Q: The target is an Mth938-like domain-containing protein from Hyphomicrobiales.

Target sequence: MSFSEDERHLPGRFAIDAYGDGGFRFGDLSHRGSLLALPSGMWAWRCGSPTDLDAAAFERVLQEAEAIDTLLIGTGADLAPLKRDLRQALREAGMVVEVMATGAAARTWNVLIAEERRVAAALLAVA

Starting minibinder sequence: MARYRVRAIYINKEGKIVRETFEMEAPEELAKLKPADIGWALYDEIYKYLGVPEEDLMQGATKV

Backbone model:
Amino acid sequence: MSFSEDERHLPGRFAIDAYGDGGFRFGDLSHRGSLLALPSGMWAWRCGSPTDLDAAAFERVLQEAEAIDTLLIGTGADLAPLKRDLRQALREAGMVVEVMATGAAARTWNVLIAEERRVAAALLAVA
Amino acid sequence: MARYRVRAIYINKEGKIVRETFEMEAPEELAKLKPADIGWALYDEIYKYLGVPEEDLMQGATKV
Repeated sequence: MSFSEDERHLPGRFAIDAYGDGGFRFGDLSHRGSLLALPSGMWAWRCGSPTDLDAAAFERVLQEAEAIDTLLIGTGADLAPLKRDLRQALREAGMVVEVMATGAAARTWNVLIAEERRVAAALLAVA
Repeated sequence: MARYRVRAIYINKEGKIVRETFEMEAPEELAKLKPADIGWALYDEIYKYLGVPEEDLMQGATKV
């Protein structure tokens, strides 16, 4: 019997227990690929590098922007710049945007969700 | 070899998120790992069995 009654991704927000090798571990699960951690839950994110970061990549983030005070963006192994138009669009949606390397973003996410803050994280996977 | 219960959450061909549970056999020594780590060890077997891209999958496993 299929368990497709819940058609959402993993609902709820979970601490990120580990990252690296192209993926993330959270809760009792593992995921290969980049990750969106949103008020609605943990979502697979189809971005692989900073050059993939455009308005389309943040569509789901923008849809949930009213629930987000702070957006953490993990740009991979090293900090990478965000295009000016994209940063402005995210800011105009009412979010404080913090750009950093993925590891720092994951650790900050863990701290902020433990404080029950209105935070989201868009995290590029790292090796 | 031991049996492991896999919990998989993935995106099917229609773009819908699906949750599925099934069992598979794998080396007994994996039983000492946490569910997420058993899932990581079996990741290749699981996404190939489901026929989905590996980046569309979240999953973990526990020994039966």

All structures and effects on binding here are computed predictions, not measurements.

In the first step, what does swapping M to H at position 58 of the binder do?

A: It is predicted to weaken binding greatly. M58, on the binder's third strand, rests against the target's F26, H31, W43 and A44, whereas the histidine variant has no reliable bound pose. A rigid, polar ring probably suits this largely hydrophobic patch poorly.

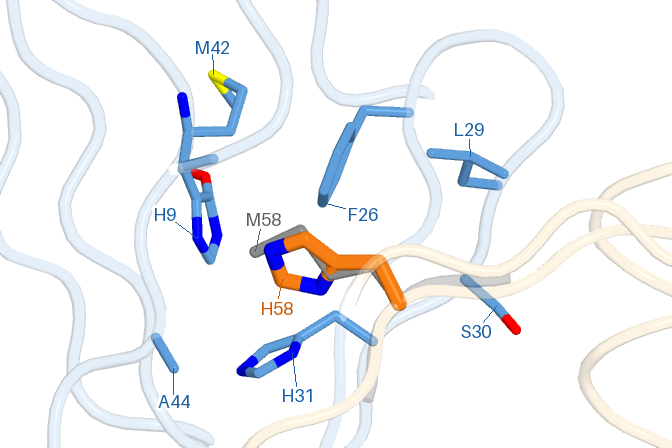
M to H at position 58 near target F26, H31 and A44, with the old side chain gray, the new one orange and target residues blue. The close-ups each come from a single predicted structure, whose polar contacts are dashed; the text follows the consensus of the predictions, so the two can differ.

Q: What about R to K at position 19, T to E at position 21 and G to A at position 39?

A: Together they are predicted to weaken binding. Beforehand, binder R19 only grazes target D6, H9 and P11, binder G39 grazes target S30, and T21 has no lasting contact. The variant cannot be placed confidently, and such light contacts do not explain why.

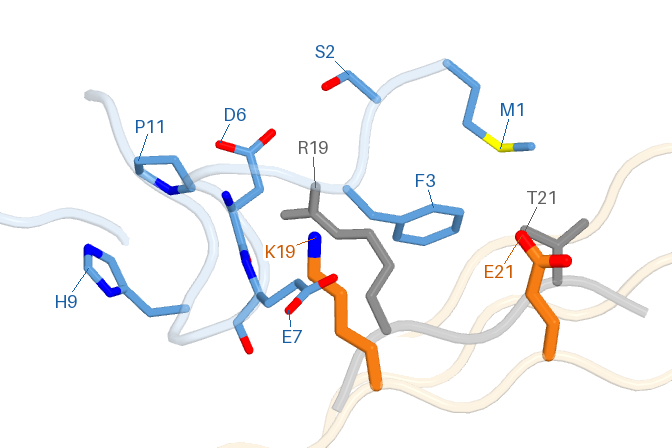
R to K at position 19 and T to E at position 21, with target D6, H9 and P11.

Q: And Y to W at position 43, L to S at position 57 and M to Y at position 58?

A: This step is predicted to weaken binding. Y43, on the binder's second helix, lies against target H31 and R32 and hydrogen-bonds to the latter's backbone, while binder L57 bonds to H31 through its own backbone. Losing a hydroxyl at 43 or adding one at 58 could hurt, but the new pose is too uncertain to tell.

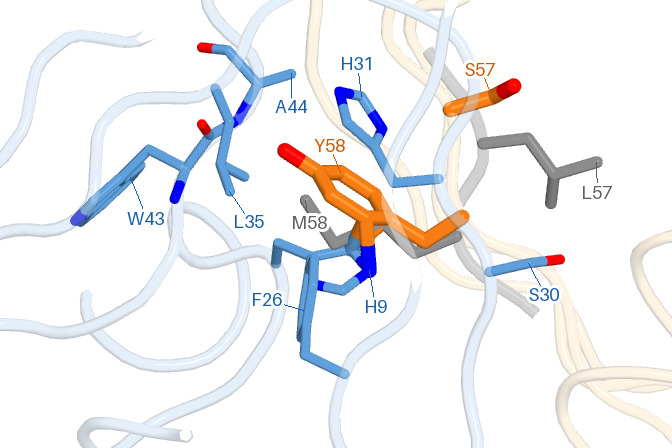
M to Y at position 58 and L to S at position 57, with target F26, H31 and W43.

Q: How do D to T at position 56 and G to L at position 60 fare?

A: The pair is predicted to weaken binding sharply, leaving no dependable pose. Threonine lacks the charge behind binder D56's salt bridge to target R46. Leucine adds bulk where binder G60 skims target D28 and L29. Either could be responsible.

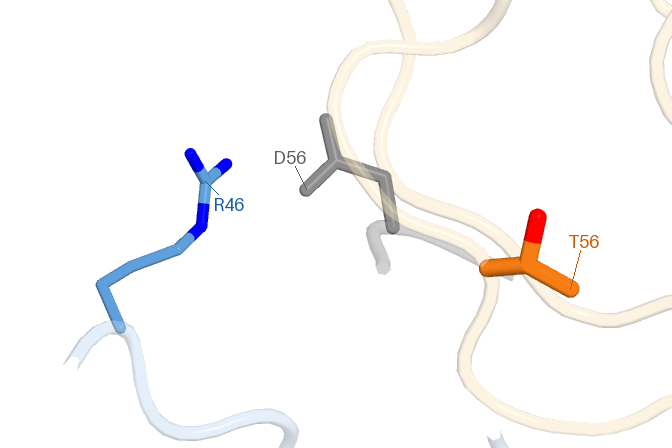
D to T at position 56 beside target R46, with the variant laid onto the earlier design's pose.

Q: What comes of K to H at position 16 with Q to F at position 59?

A: Binding is predicted to weaken. Binder K16 has no stable contact, but Q59 hydrogen-bonds to target S30 through both backbone and side chain. Phenylalanine may be too bulky there, though the variant's placement is uncertain and neither swap is isolated.

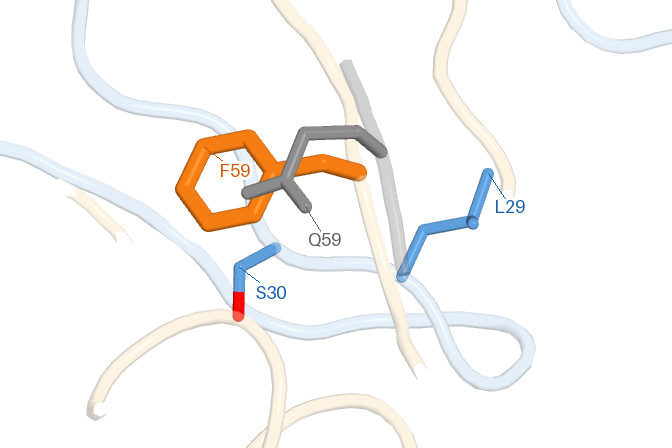
Q to F at position 59, with target L29 and S30.

Q: Suppose the swaps are A to E at position 36, M to I at position 58 and Q to F at position 59?

A: They are predicted to weaken binding greatly. Binder A36 nestles against target R25, D28 and L29, its backbone bonding to D28 and S30, so glutamate may lack room. Branched isoleucine may also fit methionine's site badly. No trustworthy pose emerges, and the three effects cannot be separated.

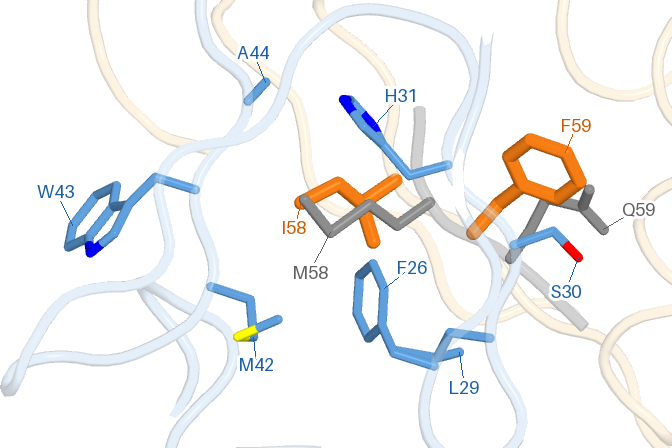
M to I at position 58 and Q to F at position 59, with target F26, S30 and H31.

Q: What about R to K at position 19 and T to E at position 21, now with M to E at position 58?

A: This combination is predicted to weaken binding severely, with no settled pose. Burying a charge against target F26 and W43 is a plausible cost, although the other two swaps also appear in an earlier unfavorable step.

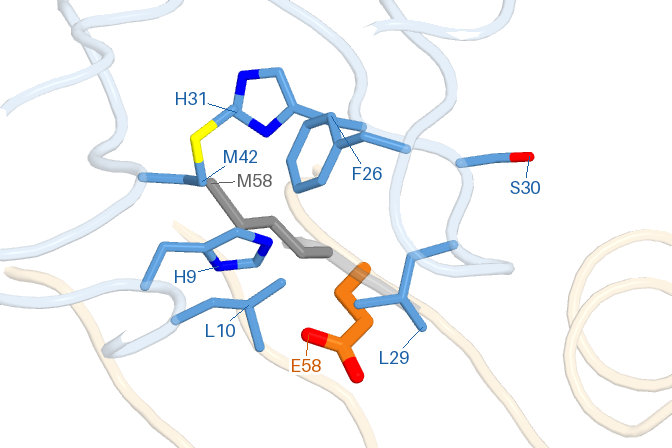
M to E at position 58, with target F26, L29 and H31.

Q: And M to I at position 58 with G to E at position 60?

A: Binding is predicted to weaken greatly, and the variant has no clear placement. Isoleucine reshapes the side chain facing target F26, while glutamate puts a negative charge near target D28. Poor fit, repulsion or both might be involved.

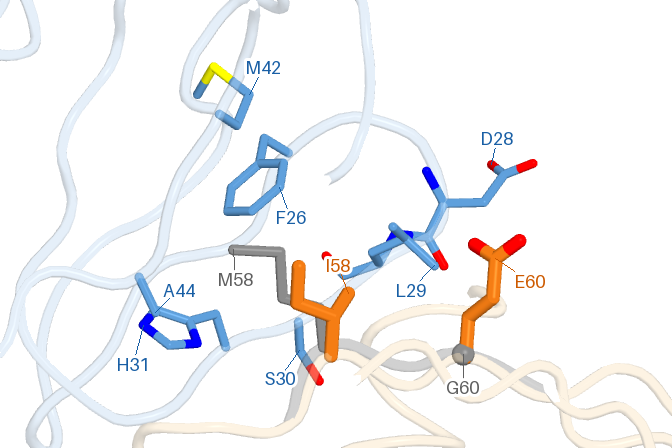
M to I at position 58 and G to E at position 60, laid onto the earlier design's pose, with target F26, D28 and H31.

Q: What does M to F at position 58 do alone?

A: It is predicted to leave binding about the same, so the start remains the best design so far. Phenylalanine keeps methionine's partners and also reaches target L29, L35 and M42. Elsewhere, binder I9 gains contact with target H9, while binder I17 loses target E7 and R8. The patch seems to accept a nonpolar ring, but the wider contact brings no net benefit.

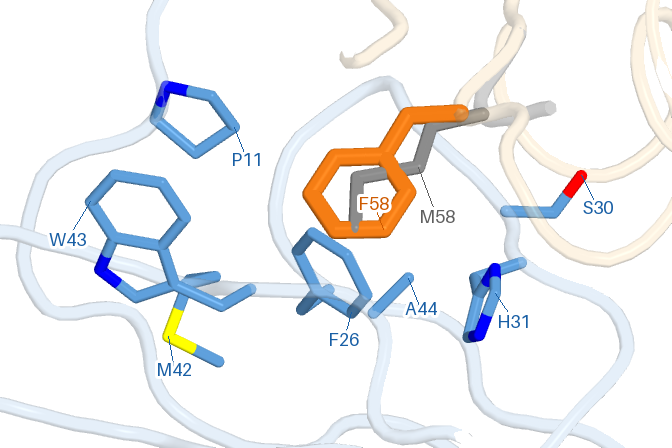
M to F at position 58, with target F26, H31, M42 and W43.

Q: How about Y to E at position 43, D to N at position 44 and Q to I at position 59?

A: These are predicted to weaken binding. They remove the ring lying against target R32, the charge behind binder D44's salt bridge to that arginine, and the side chain bonding to target S30. A poorer hold on R32 is one possible reason, but there is no reliable new pose to confirm it.

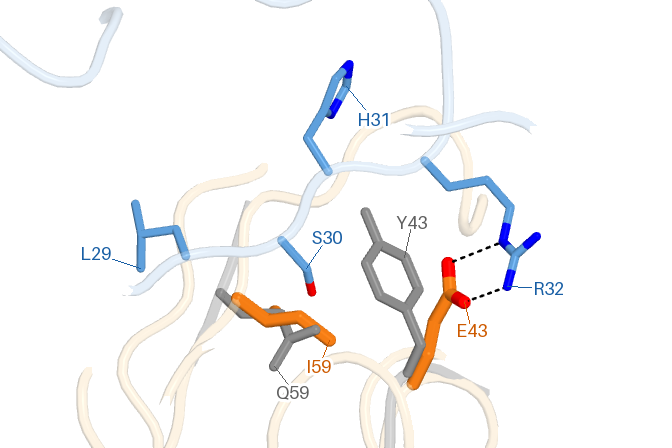
Q to I at position 59 and Y to E at position 43, with target S30, H31 and R32.

Q: What happens with I to V at position 17, G to A at position 39 and Q to A at position 59?

A: This step is predicted to strengthen binding greatly, and all three swaps enter the best design so far. Binder V17 touches target E7 and R8 as isoleucine does, and binder A39 still only brushes target S30. Binder A59 keeps the backbone-to-backbone bond with S30 but loses glutamine's other bonds to it.

The contacts do not explain the gain. Alanine may steady the helix at 39, or ease the pairing of strands at 59, but no swap can take sole credit.

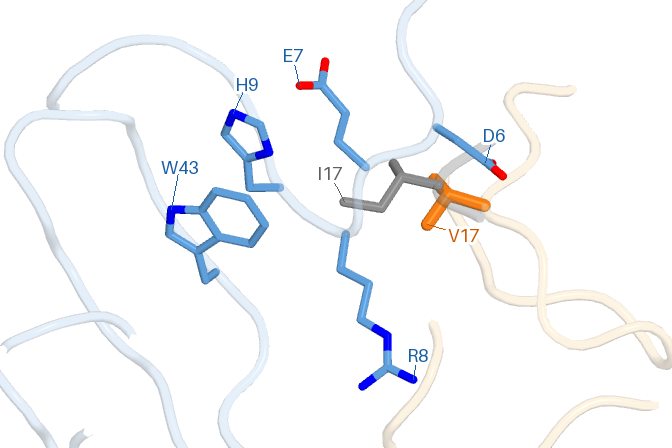
I to V at position 17, with target E7, R8 and H9.

Q: On that design, what do R to Q at position 19 and M to L at position 58 do?

A: They are predicted to weaken binding sharply. In the best design so far, binder R19 hydrogen-bonds to the backbone of target H9, a link glutamine loses. Binder L58 touches target F26, L29 and H31 but misses W43 and A44. Shorter reach at either position may be the cause.

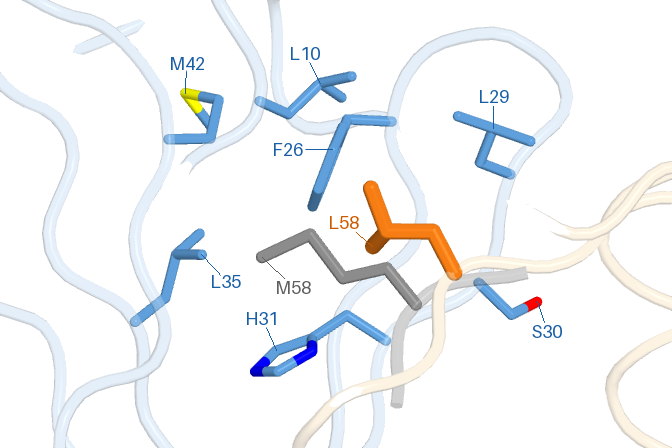
M to L at position 58, with target F26, L29 and H31.

Q: And P to R at position 53?

A: That swap is predicted to strengthen binding and is carried forward. The proline, in a binder loop, has no lasting target contact, whereas arginine lies against target R46. Neighboring positive charges would normally repel, so perhaps the added contact or a more flexible loop outweighs that cost.

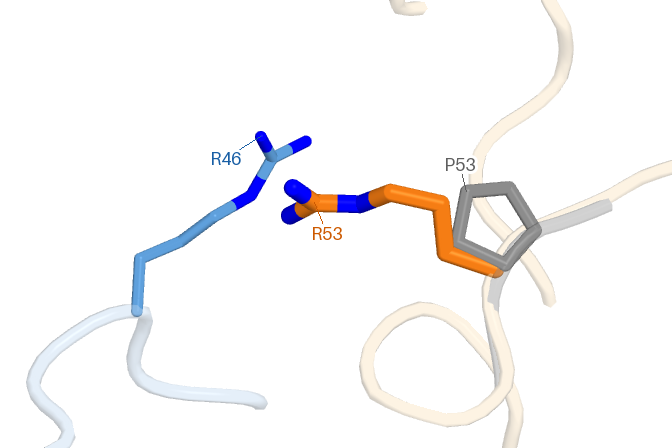
P to R at position 53, with target R46.

Q: What about I to Y at position 9 and I to R at position 11?

A: Binding is predicted to strengthen, and both swaps, on the binder's first strand, join the best design so far. By this stage binder I9 only grazes target L10 and L29, while tyrosine settles against both. Binder R11 approaches the like-charged target R46, where I11 has no steady contact, and binder D56 gains a backbone hydrogen bond to target H9. The larger ring's packing is a plausible explanation, but it is not isolated.

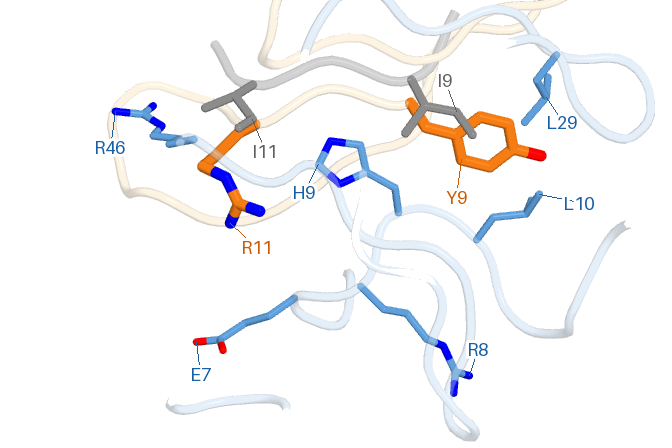
I to Y at position 9 and I to R at position 11, with target L10, L29 and R46.

Q: How do Y to H at position 43 and L to F at position 57 compare?

A: They are predicted to weaken binding. Binder Y43 now spans target S30, H31 and R32 and bonds to R32's backbone; histidine keeps only the packing against R32. Binder D44 also loses its salt bridge to R32, although binder E55 gains contact there. Since binder F57 preserves the backbone bond to target H31, position 43 seems the likelier cause.

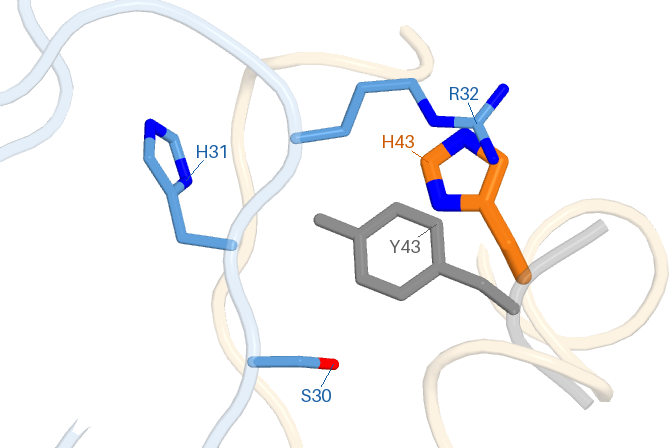
Y to H at position 43, with target S30, H31 and R32.

Q: What does Y to A at position 43 do by itself?

A: It is predicted to weaken binding greatly. Alanine still touches target R32, but loses S30, H31 and the hydrogen bond to R32's backbone. New backbone bonds from binder W40 and A59 do not make up the difference, suggesting that tyrosine's ring, hydroxyl or both matter.

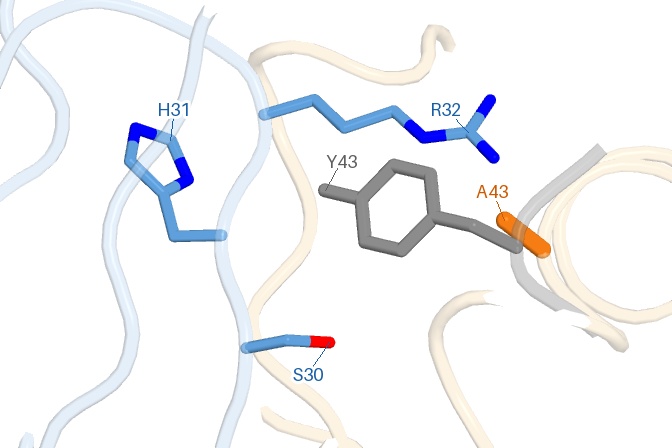
Y to A at position 43, with target S30, H31 and R32.

Q: And V to D at position 17, Y to E at position 47 and A to Y at position 59?

A: Together these are predicted to weaken binding severely. Binder V17 rests on target E7, R8 and H9, whereas aspartate merely brushes H9, perhaps repelled by E7. Binder E47 loses tyrosine's faint contact with target R32. Binder Y59 keeps the backbone bond to target S30, but its bulk might disturb its neighbors. The individual costs are unclear.

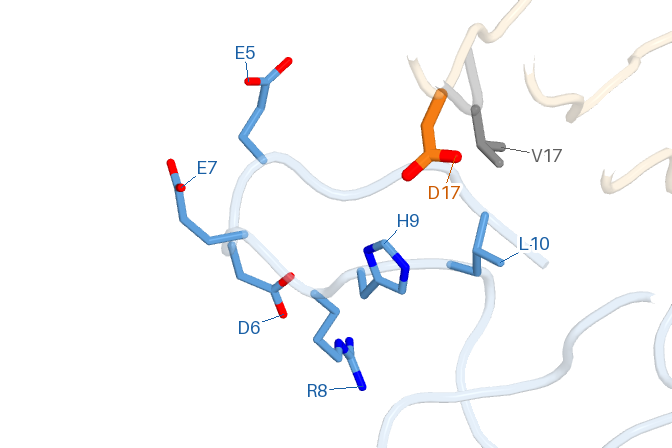
V to D at position 17, with target E7, R8 and H9.

Q: What about Y to V at position 43?

A: Valine is predicted to weaken binding greatly. Like alanine, it retains contact with target R32 but gives up S30, H31 and the hydrogen bond. Hydrophobic character alone apparently cannot replace tyrosine's reach and hydroxyl.

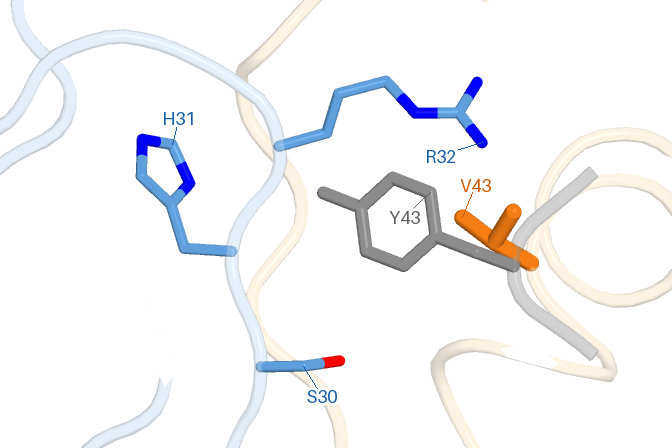
Y to V at position 43, with target S30, H31 and R32.

Q: What follows from E to K at position 55, L to K at position 57 and A to L at position 59?

A: Binding is predicted to weaken sharply, with no convincing pose. Binder E55 lightly touches the target around R32, while binder L57 and A59 make backbone bonds to target H31 and S30, respectively. The lysines might be repelled by R32, and leucine might crowd the paired strands.

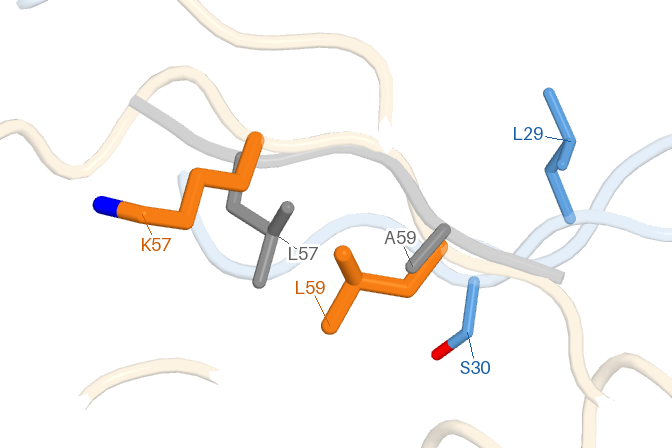
A to L at position 59 and L to K at position 57, with target L29 and S30.

Q: Which design is best overall?

A: It is the one combining I to Y at position 9, I to R at position 11, I to V at position 17, G to A at position 39, P to R at position 53 and Q to A at position 59. These swaps are predicted to strengthen binding greatly over the start, and the interface is modelled with confidence.

Final sequence: MARYRVRAYYRNKEGKVVRETFEMEAPEELAKLKPADIAWALYDEIYKYLGVREEDLMAGATKV

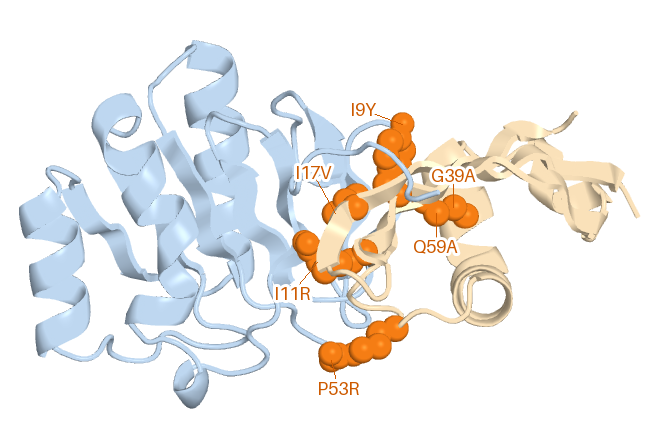
The whole final complex, with the target pale blue, the binder pale orange and side chains that differ from the start as orange spheres.

Q: What does this target want from a binder?

A: The predictions favor a binder strand whose backbone bonds to target H31 and S30 from positions 57 and 59. Between them, position 58 does best with methionine or phenylalanine against target F26, H31, W43 and A44. Histidine there is unfavorable alone, as are tyrosine, glutamate, isoleucine and leucine alongside other swaps. Alanine suits position 59, while every combination with a large hydrophobic residue there fares worse.

On the helix, they favor tyrosine at 43, spanning target S30 to R32, over histidine, valine or alanine. The best design also keeps a small A36 and a broad W40 against the target, with acidic D37 pairing with target R25 and acidic D44 and E54 with target R32, although none of these is varied alone.

Around that core, the predictions favor arginine at binder position 53 and, as parts of groups, Y9, R11, V17 and A39. They disfavor combinations that put an acid at 17 or 36, enlarge G60, remove the charge of D44 or D56, or place lysines at 55 and 57.